Designing a minibinder for RecQ-mediated genome instability protein 2

The target is RecQ-mediated genome instability protein 2 from Petrolisthes cinctipes.

Target sequence: MKDSMAHGKFDGPALKLHAEDIQKLRKIGVHWRVDGEGPSVVLVWLQGHINSHTPDQCKVELKDGNFVVTINKCQNIPGGNTWITTGLYVMVIGEVDSTDGSINAVKIADLTTTTNTNTIHKQTWMMEVTEAKAVVTENPHLFFP

Starting binder: MTKEEFKEVLKEVFREYRKHYKSKLGKILAALILKAVFKKQFPDVDDEDLDDLDAEFDVDDLF

Backbone model:
């Protein structure tokens, strides 16, 4: 039997956070937590605009509001990374590196091409992060059994 | 934007997000978040409105 812990296997929900929250990750014991509190952050769901893409370093910068987060190891995402250009609005599923808290790419998807408005996902993103934090706090059994 | 128009926006947002959740728990989380966003934006949302979203979200496939 193989229960792979490989980077492409996604076993739990990614937590919706702002780029600002990533800058506030603090390591407490073996866990990374926003401001050192709340749930352990292992997988994150981020959204924002591509600020830059450095393909030879396998890095993408994601801008969400006034904050930028670097996404590492972008060579391993499904669908490749040659489409990733400045200005696109994307979602990123990332894994928090257990050692240094950096964000390693699991998946990046283009949200720019939604058919009726280029702002539909941007319009709801701030509320989604706010409500995601509340939902996780109010339903610990669903996410921290 | 009207309540009905916003409801349709949320359905479209969910259709995109569900492509990226592979687990039942992720879909449940997405559904809970979007319903909370709906109720926050339109406090007069009632059970019928939420049932309409649940039908689109397919959250009754045996949590």
């Amino acid at each position: 039997m193989k229960d792979s812990m490989a980077h492409g296997k996604f076993d739990g929900p990614a937590l919706k956070l702002h780029a600002e929250d990533i800058q506030k990750l603090r390591k407490i014991g073996v866990h990374w937590r926003v401001d050192g509190e709340g749930p352990s952050v292992v997988l994150v769901w981020l959204q924002g605009h591509i600020n830059s893409h450095t393909p030879d370093q396998c890095k993408v910068e994601l801008k969400d509001g006034n904050f930028v987060v670097t996404i590492n190891k972008c060579q391993n995402i499904p669908g490749g990374n040659t489409w990733i250009t400045t200005g696109l609005y994307v979602m990123v599923i990332g894994e928090v590196d257990s050692t240094d808290g950096s964000i390693n790419a699991v998946k990046i998807a283009d949200l720019t091409t939604t058919t009726n408005t280029n702002t539909i996902h941007k319009q709801t993103w701030m509320m989604e992060v706010t409500e995601a934090k509340a939902v996780v706090t109010e339903n610990p059994h669903l996410f921290f059994p | 934007m009207t309540k009905e128009e916003f409801k349709e926006v949320l359905k479209e947002v969910f259709r995109e997000y569900r492509k990226h959740y592979k687990s039942k728990l992720g879909k449940i989380l997405a559904a809970l978040i979007l319903k909370a966003v709906f109720k926050k934006q339109f406090p007069d949302v009632d059970d019928e409105d939420l049932d309409d979203l649940d039908a689109e979200f397919d959250v009754d496939d045996l949590f």

Every structure and outcome here comes from computation, not from experiment.

Problem: With the Y21F swap, is the binder predicted to become less sticky toward the target?

Solution: No, about equally sticky. In this binder loop, either ring rests against the target's Trp45, so the hydroxyl seems to add little. The starting design remains the parent, the best so far on which each step builds.

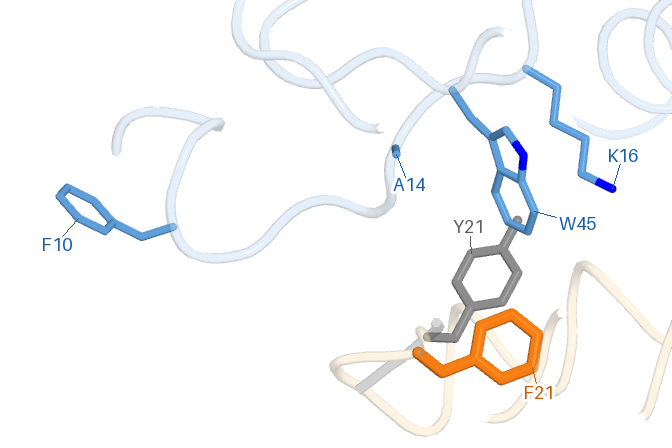
Y21F near target Ala14 and Trp45, with the old side chain gray, the new one orange and target residues blue. The close-ups each come from a single predicted structure, whose polar contacts are dashed; the discussion ignores those that don't recur across predictions.

Problem: Weaker or stronger in the model: the binder with K40F?

Solution: Weaker. Lys40, in the binder's second helix, forms a salt bridge with target Glu131. Phenylalanine leans on target Met127 instead, which apparently does not repay the lost charge pair. The parent stays.

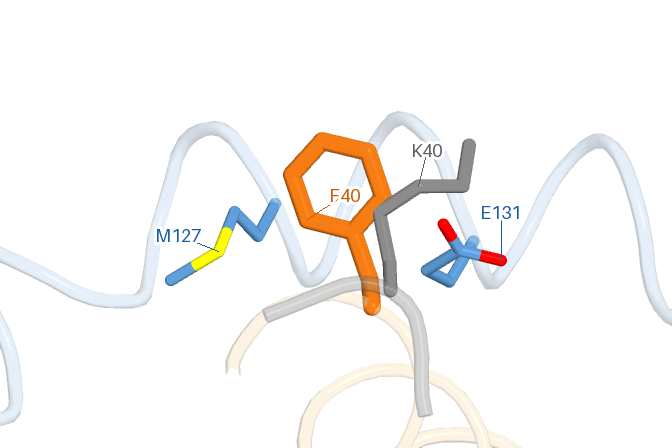
K40F beside target Met127 and Glu131.

Problem: Does Y17L improve predicted recognition of the target?

Solution: No, recognition worsens. From the binder's first helix, Tyr17 touches target Trp45, His121 and Glu128 and hydrogen-bonds to Gln47 and Glu128. Leucine keeps only Trp45, probably because it lacks both the reach and the polar tip. Tyrosine is retained.

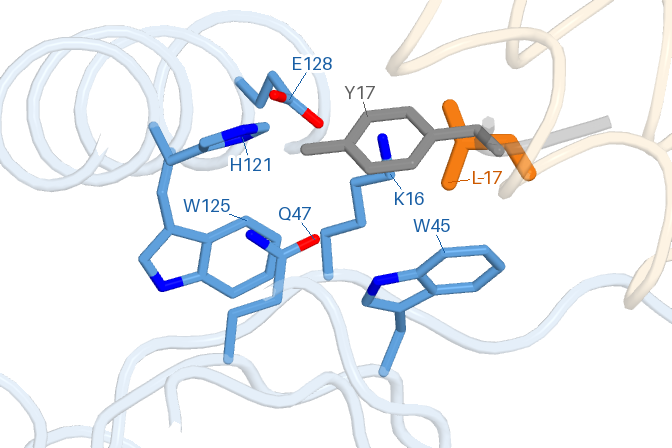
Y17L among target Trp45, Gln47, His121 and Glu128.

Problem: True or false: with L25R, the binder is expected to bind less well than the parent.

Solution: False; it is expected to bind better. Leu25, in the binder's second helix, lies against target Pro13 and Leu142. Arginine keeps Leu142 and adds a salt bridge to target Asp11 and a hydrogen bond to its backbone. A long stem with a charged tip seems to suit this partly greasy, partly acidic spot. This becomes the parent.

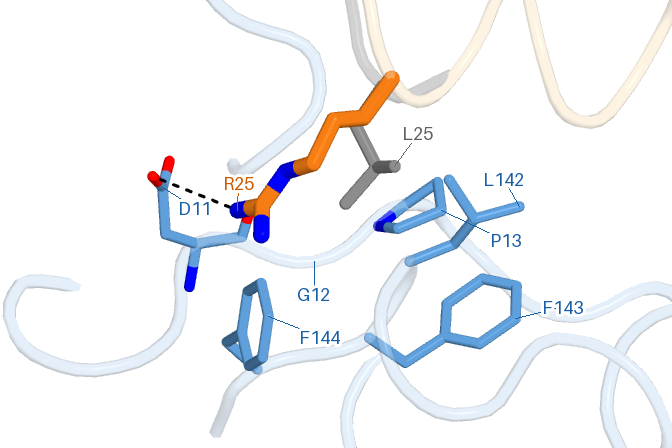
L25R near target Asp11, Pro13 and Leu142.

Problem: Does Y17R+R25E+I33R make the modelled binder less sticky?

Solution: Yes, less sticky. Binder Arg17 and Arg33 form salt bridges with target Glu128 and Glu131 respectively, but Arg17 also sits near the target's positive Lys16. Binder Glu25 loses the link to target Asp11, and the whole binder shifts. No single swap can take the blame, and none is kept.

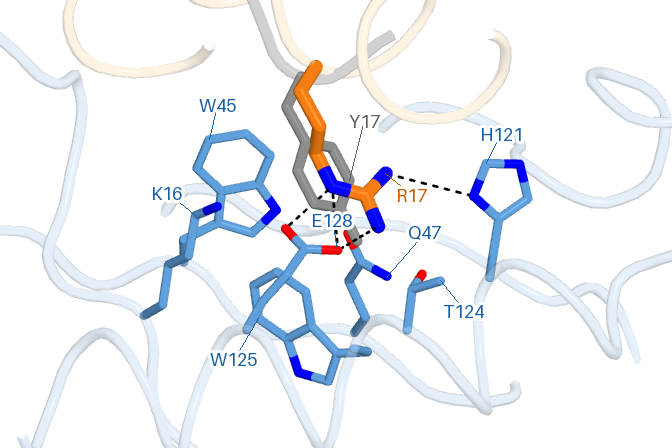
Y17R among target Lys16, Trp45, His121 and Glu128.

Problem: Is predicted binding weaker or stronger with R25M?

Solution: Weaker. Methionine still touches target Leu142 but makes neither polar link to Asp11, suggesting that arginine offers more than length. The binder keeps Arg25.

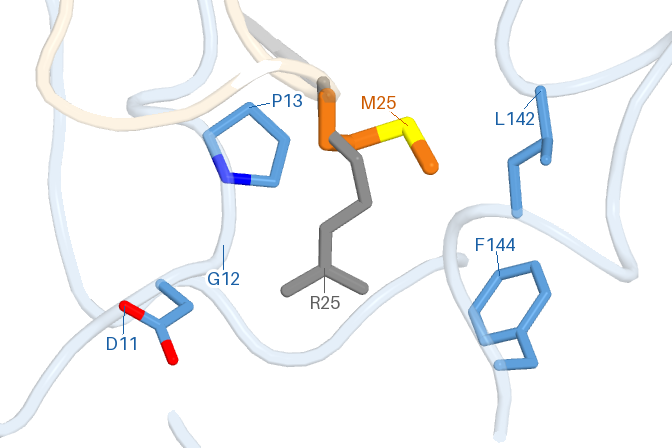
R25M near target Asp11 and Leu142.

Problem: Does L32D confer better recognition in the model?

Solution: No, recognition becomes far worse. Leu32, in the binder's second helix, covers target Val135, while aspartate finds no lasting partner. Placing a charge against this nonpolar patch is probably costly, and the swap is dropped.

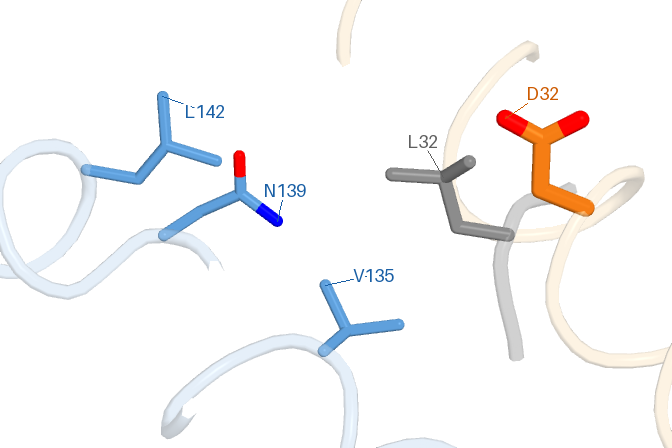
L32D near target Val135, Asn139 and Leu142.

Problem: True or false: with E12W, predicted binding falls short of the parent's.

Solution: True, and by a wide margin. Glu12, in the binder's first helix, rests on target Ile120. Tryptophan meets target His121 instead, and binder Val13 and Glu16 lose their contacts with that histidine. The bulky ring may crowd out its neighbours. Glutamate stays.

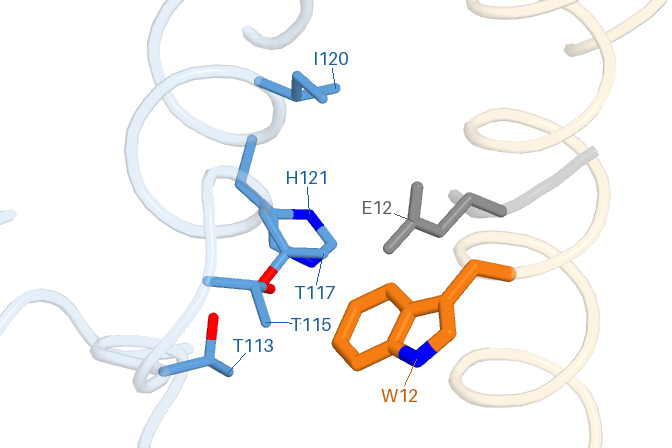
E12W beside target Ile120 and His121.

Problem: With H20F+R25L+L29A, is the binder expected to become less sticky?

Solution: Yes, far less sticky. Binder position 20 loses its contact with target Trp45 and its hydrogen bond to Lys107. Binder Leu25 only grazes target Asp11 and Leu142, though binder Ala29 still reaches target Pro13 and Phe143. The lost polar links are plausible causes, but this step cannot separate them. The parent is unchanged.

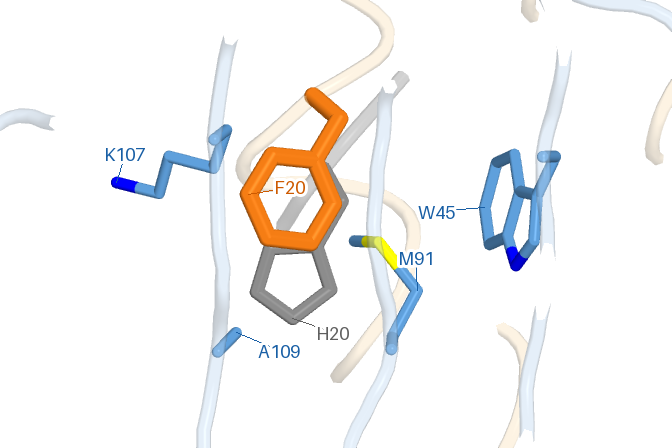
H20F among target Trp45, Met91, Lys107 and Ala109.

Problem: Weaker or stronger, as computed: the binder with S23K+R25I+L34F?

Solution: Neither. Binder Ile25 gives up target Asp11 and sits on Leu142 and Phe143, while Lys23 in the binder's loop takes over the salt bridge. Binder Phe34 touches target Glu128 as leucine did. The relocated charge may offset the loss of arginine, though it is not tested alone. These swaps are not carried forward.

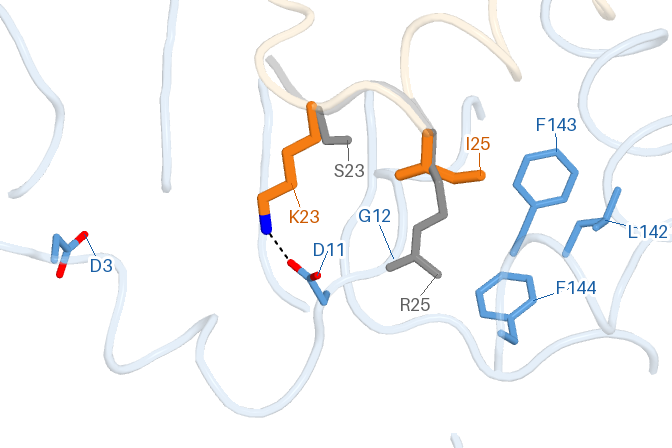
R25I and S23K near target Asp11, Leu142 and Phe143.

Problem: Does E12A+I28A+V37T improve modelled recognition?

Solution: No, recognition worsens. Binder Ala12 lets go of target Ile120, and binder Thr37 keeps target Met127 but loses Glu128 and Glu131. Binder Ala28 still meets target Leu142. Thinner packing overall is a likely explanation, and the set is discarded.

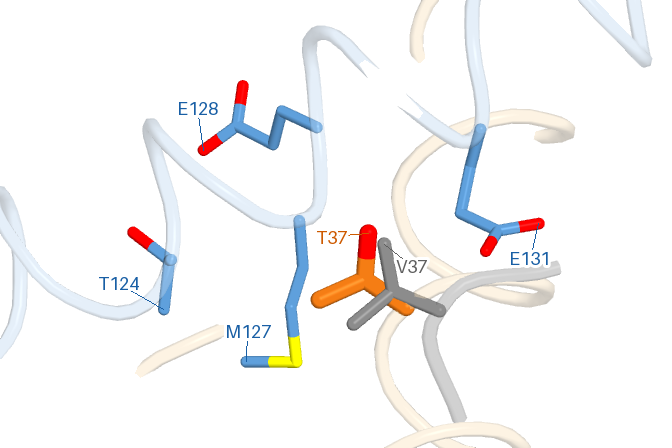
V37T near target Met127, Glu128 and Glu131.

Problem: True or false: with V13I, the modelled binder no longer binds as well as the parent.

Solution: False; it is predicted to bind better. This first-helix position moves from target Ile120 and His121 to Thr124. Farther away, binder Arg25 and Ile28 gain contact with target Phe143, so the slightly larger side chain may adjust how both helices sit. V13I joins L25R in the parent.

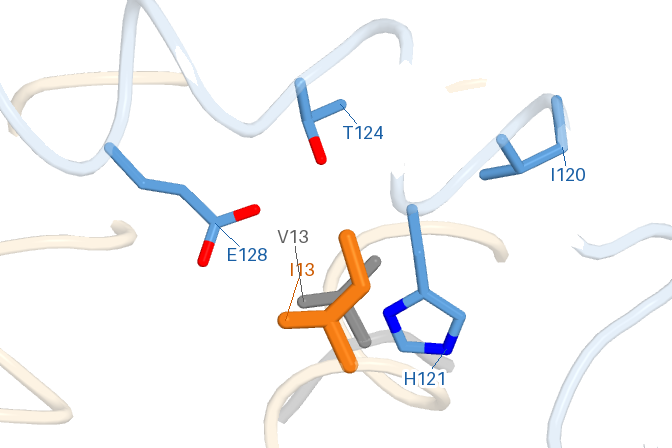
V13I near target Ile120, His121 and Thr124.

Problem: Is the P43G variant predicted to be less sticky?

Solution: Yes, less sticky. Neither residue makes lasting contact with the target from this binder loop, so direct contacts do not explain the result. Glycine's flexibility may loosen the fold, and proline stays.

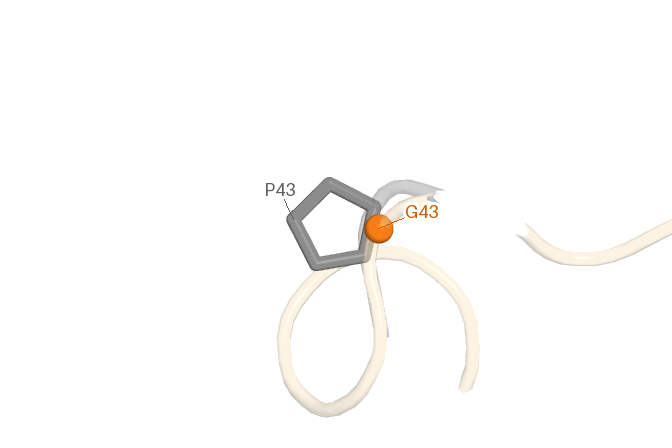
P43G, with no target residue close enough to draw.

Problem: Weaker or stronger in the prediction: the binder with A31G?

Solution: Weaker. Binder position 31 has no consistent target partner before or after. It lies within the second helix, which glycine may destabilize, so the effect is presumably indirect. The parent keeps alanine.

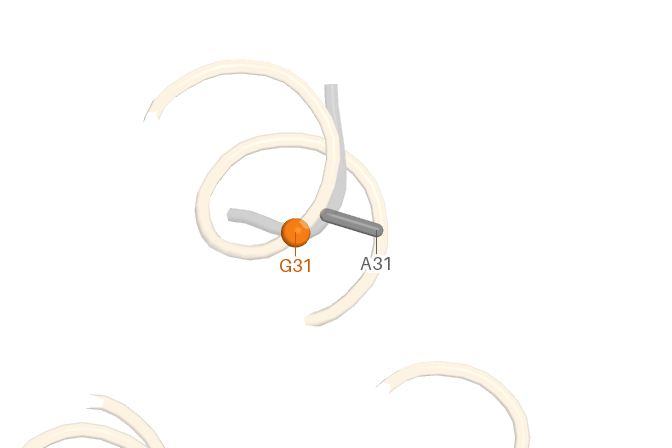
A31G, with no target residue near enough to show.

Problem: Does R25F confer improved recognition, as computed?

Solution: No, recognition worsens sharply. The parent's Arg25 forms a salt bridge with target Asp11, hydrogen-bonds to the backbones of Asp11 and Phe143, and touches Leu142 and Pro145. Phenylalanine offers only packing against target Pro13 and Phe143, apparently a poor substitute. Arginine stays.

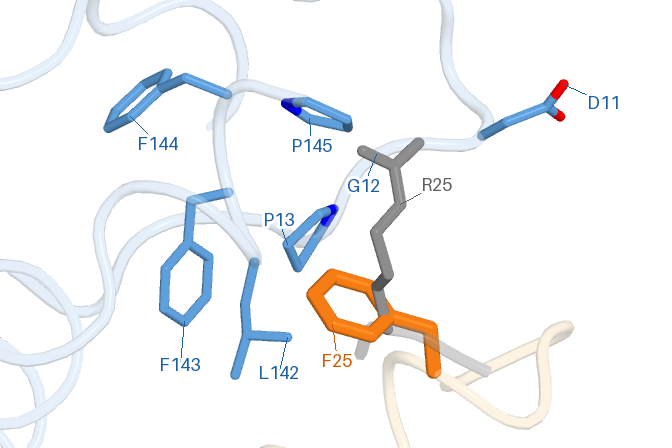
R25F among target Asp11, Pro13, Leu142, Phe143 and Pro145.

Problem: True or false: with H20F alone, the binder is predicted to bind less well than the parent.

Solution: True, far less well. Phenylalanine preserves this first-helix position's packing with target Met91 and Lys107 but loses Trp45 and the hydrogen bond to Lys107. The site seems to prefer a compact ring that can hydrogen-bond, so histidine is retained.

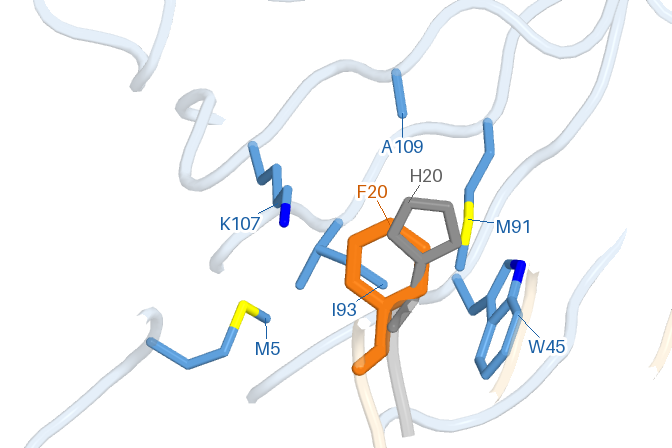
H20F near target Trp45, Met91 and Lys107.

Problem: With Y21H+K27L+F38L, does the modelled binder become less sticky?

Solution: No, it becomes stickier. Binder His21 keeps tyrosine's contacts with target Pro13 and Ala14, trades Lys16 and Trp45 for Phe10, and adds a hydrogen bond to the Gly12 backbone. Binder Tyr17 and Ser23 gain backbone bonds to the same target loop, although Tyr17 leaves target Glu128 and binder Arg25 loses its salt bridge. Binder positions 27 and 38 have no stable target contact either way, but could act through the fold, so the credit belongs to the set. All three are kept.

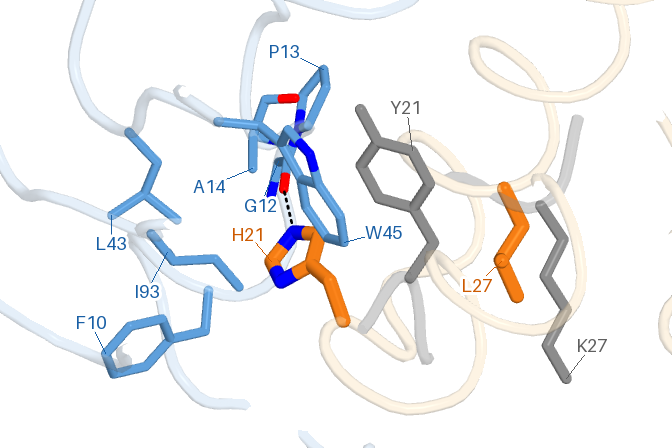
Y21H and K27L, with target Phe10, Gly12, Pro13, Ala14 and Trp45.

The best design overall carries V13I+Y21H+L25R+K27L+F38L. It is predicted to bind far better than the start, with a confidently modelled interface.

Final binder: MTKEEFKEVLKEIFREYRKHHKSKRGLILAALILKAVLKKQFPDVDDEDLDDLDAEFDVDDLF

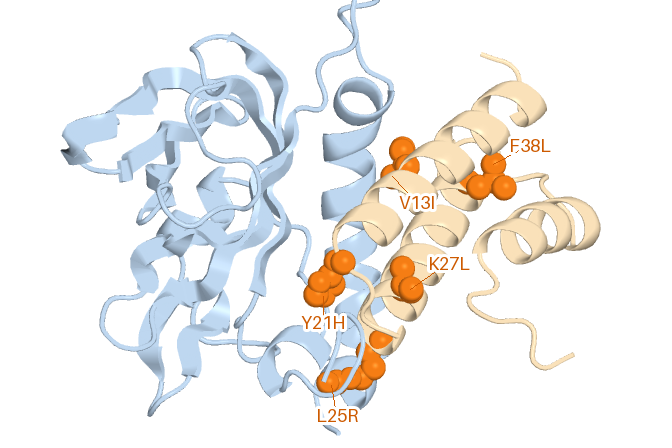
The final complex, with the target pale blue, the binder pale orange and side chains that differ from the start as orange spheres.

What does this target want? Along its loop from Asp11 to Ala14, the predictions favor hydrogen-bonding partners, supplied by binder Tyr17, His21, Ser23 and Arg25. Arginine beats leucine, methionine and phenylalanine at position 25, and its bond to the target backbone persists even when the salt bridge goes. Around target Trp45 and Lys107, they favor polar rings, namely binder Tyr17 and His20.

Along the target's helical surface from Ile120 to Leu142, the predictions favor nonpolar packing from binder Phe6, Val9, Ile13, Ile28, Leu29, Leu32, Ile33 and Val37, with the clearest evidence at positions 13 and 32. They argue against aspartate at binder position 32, tryptophan at 12, purely nonpolar replacements at 17, 20 or 40, and glycine at 31 or 43, even though those last two lie away from the target.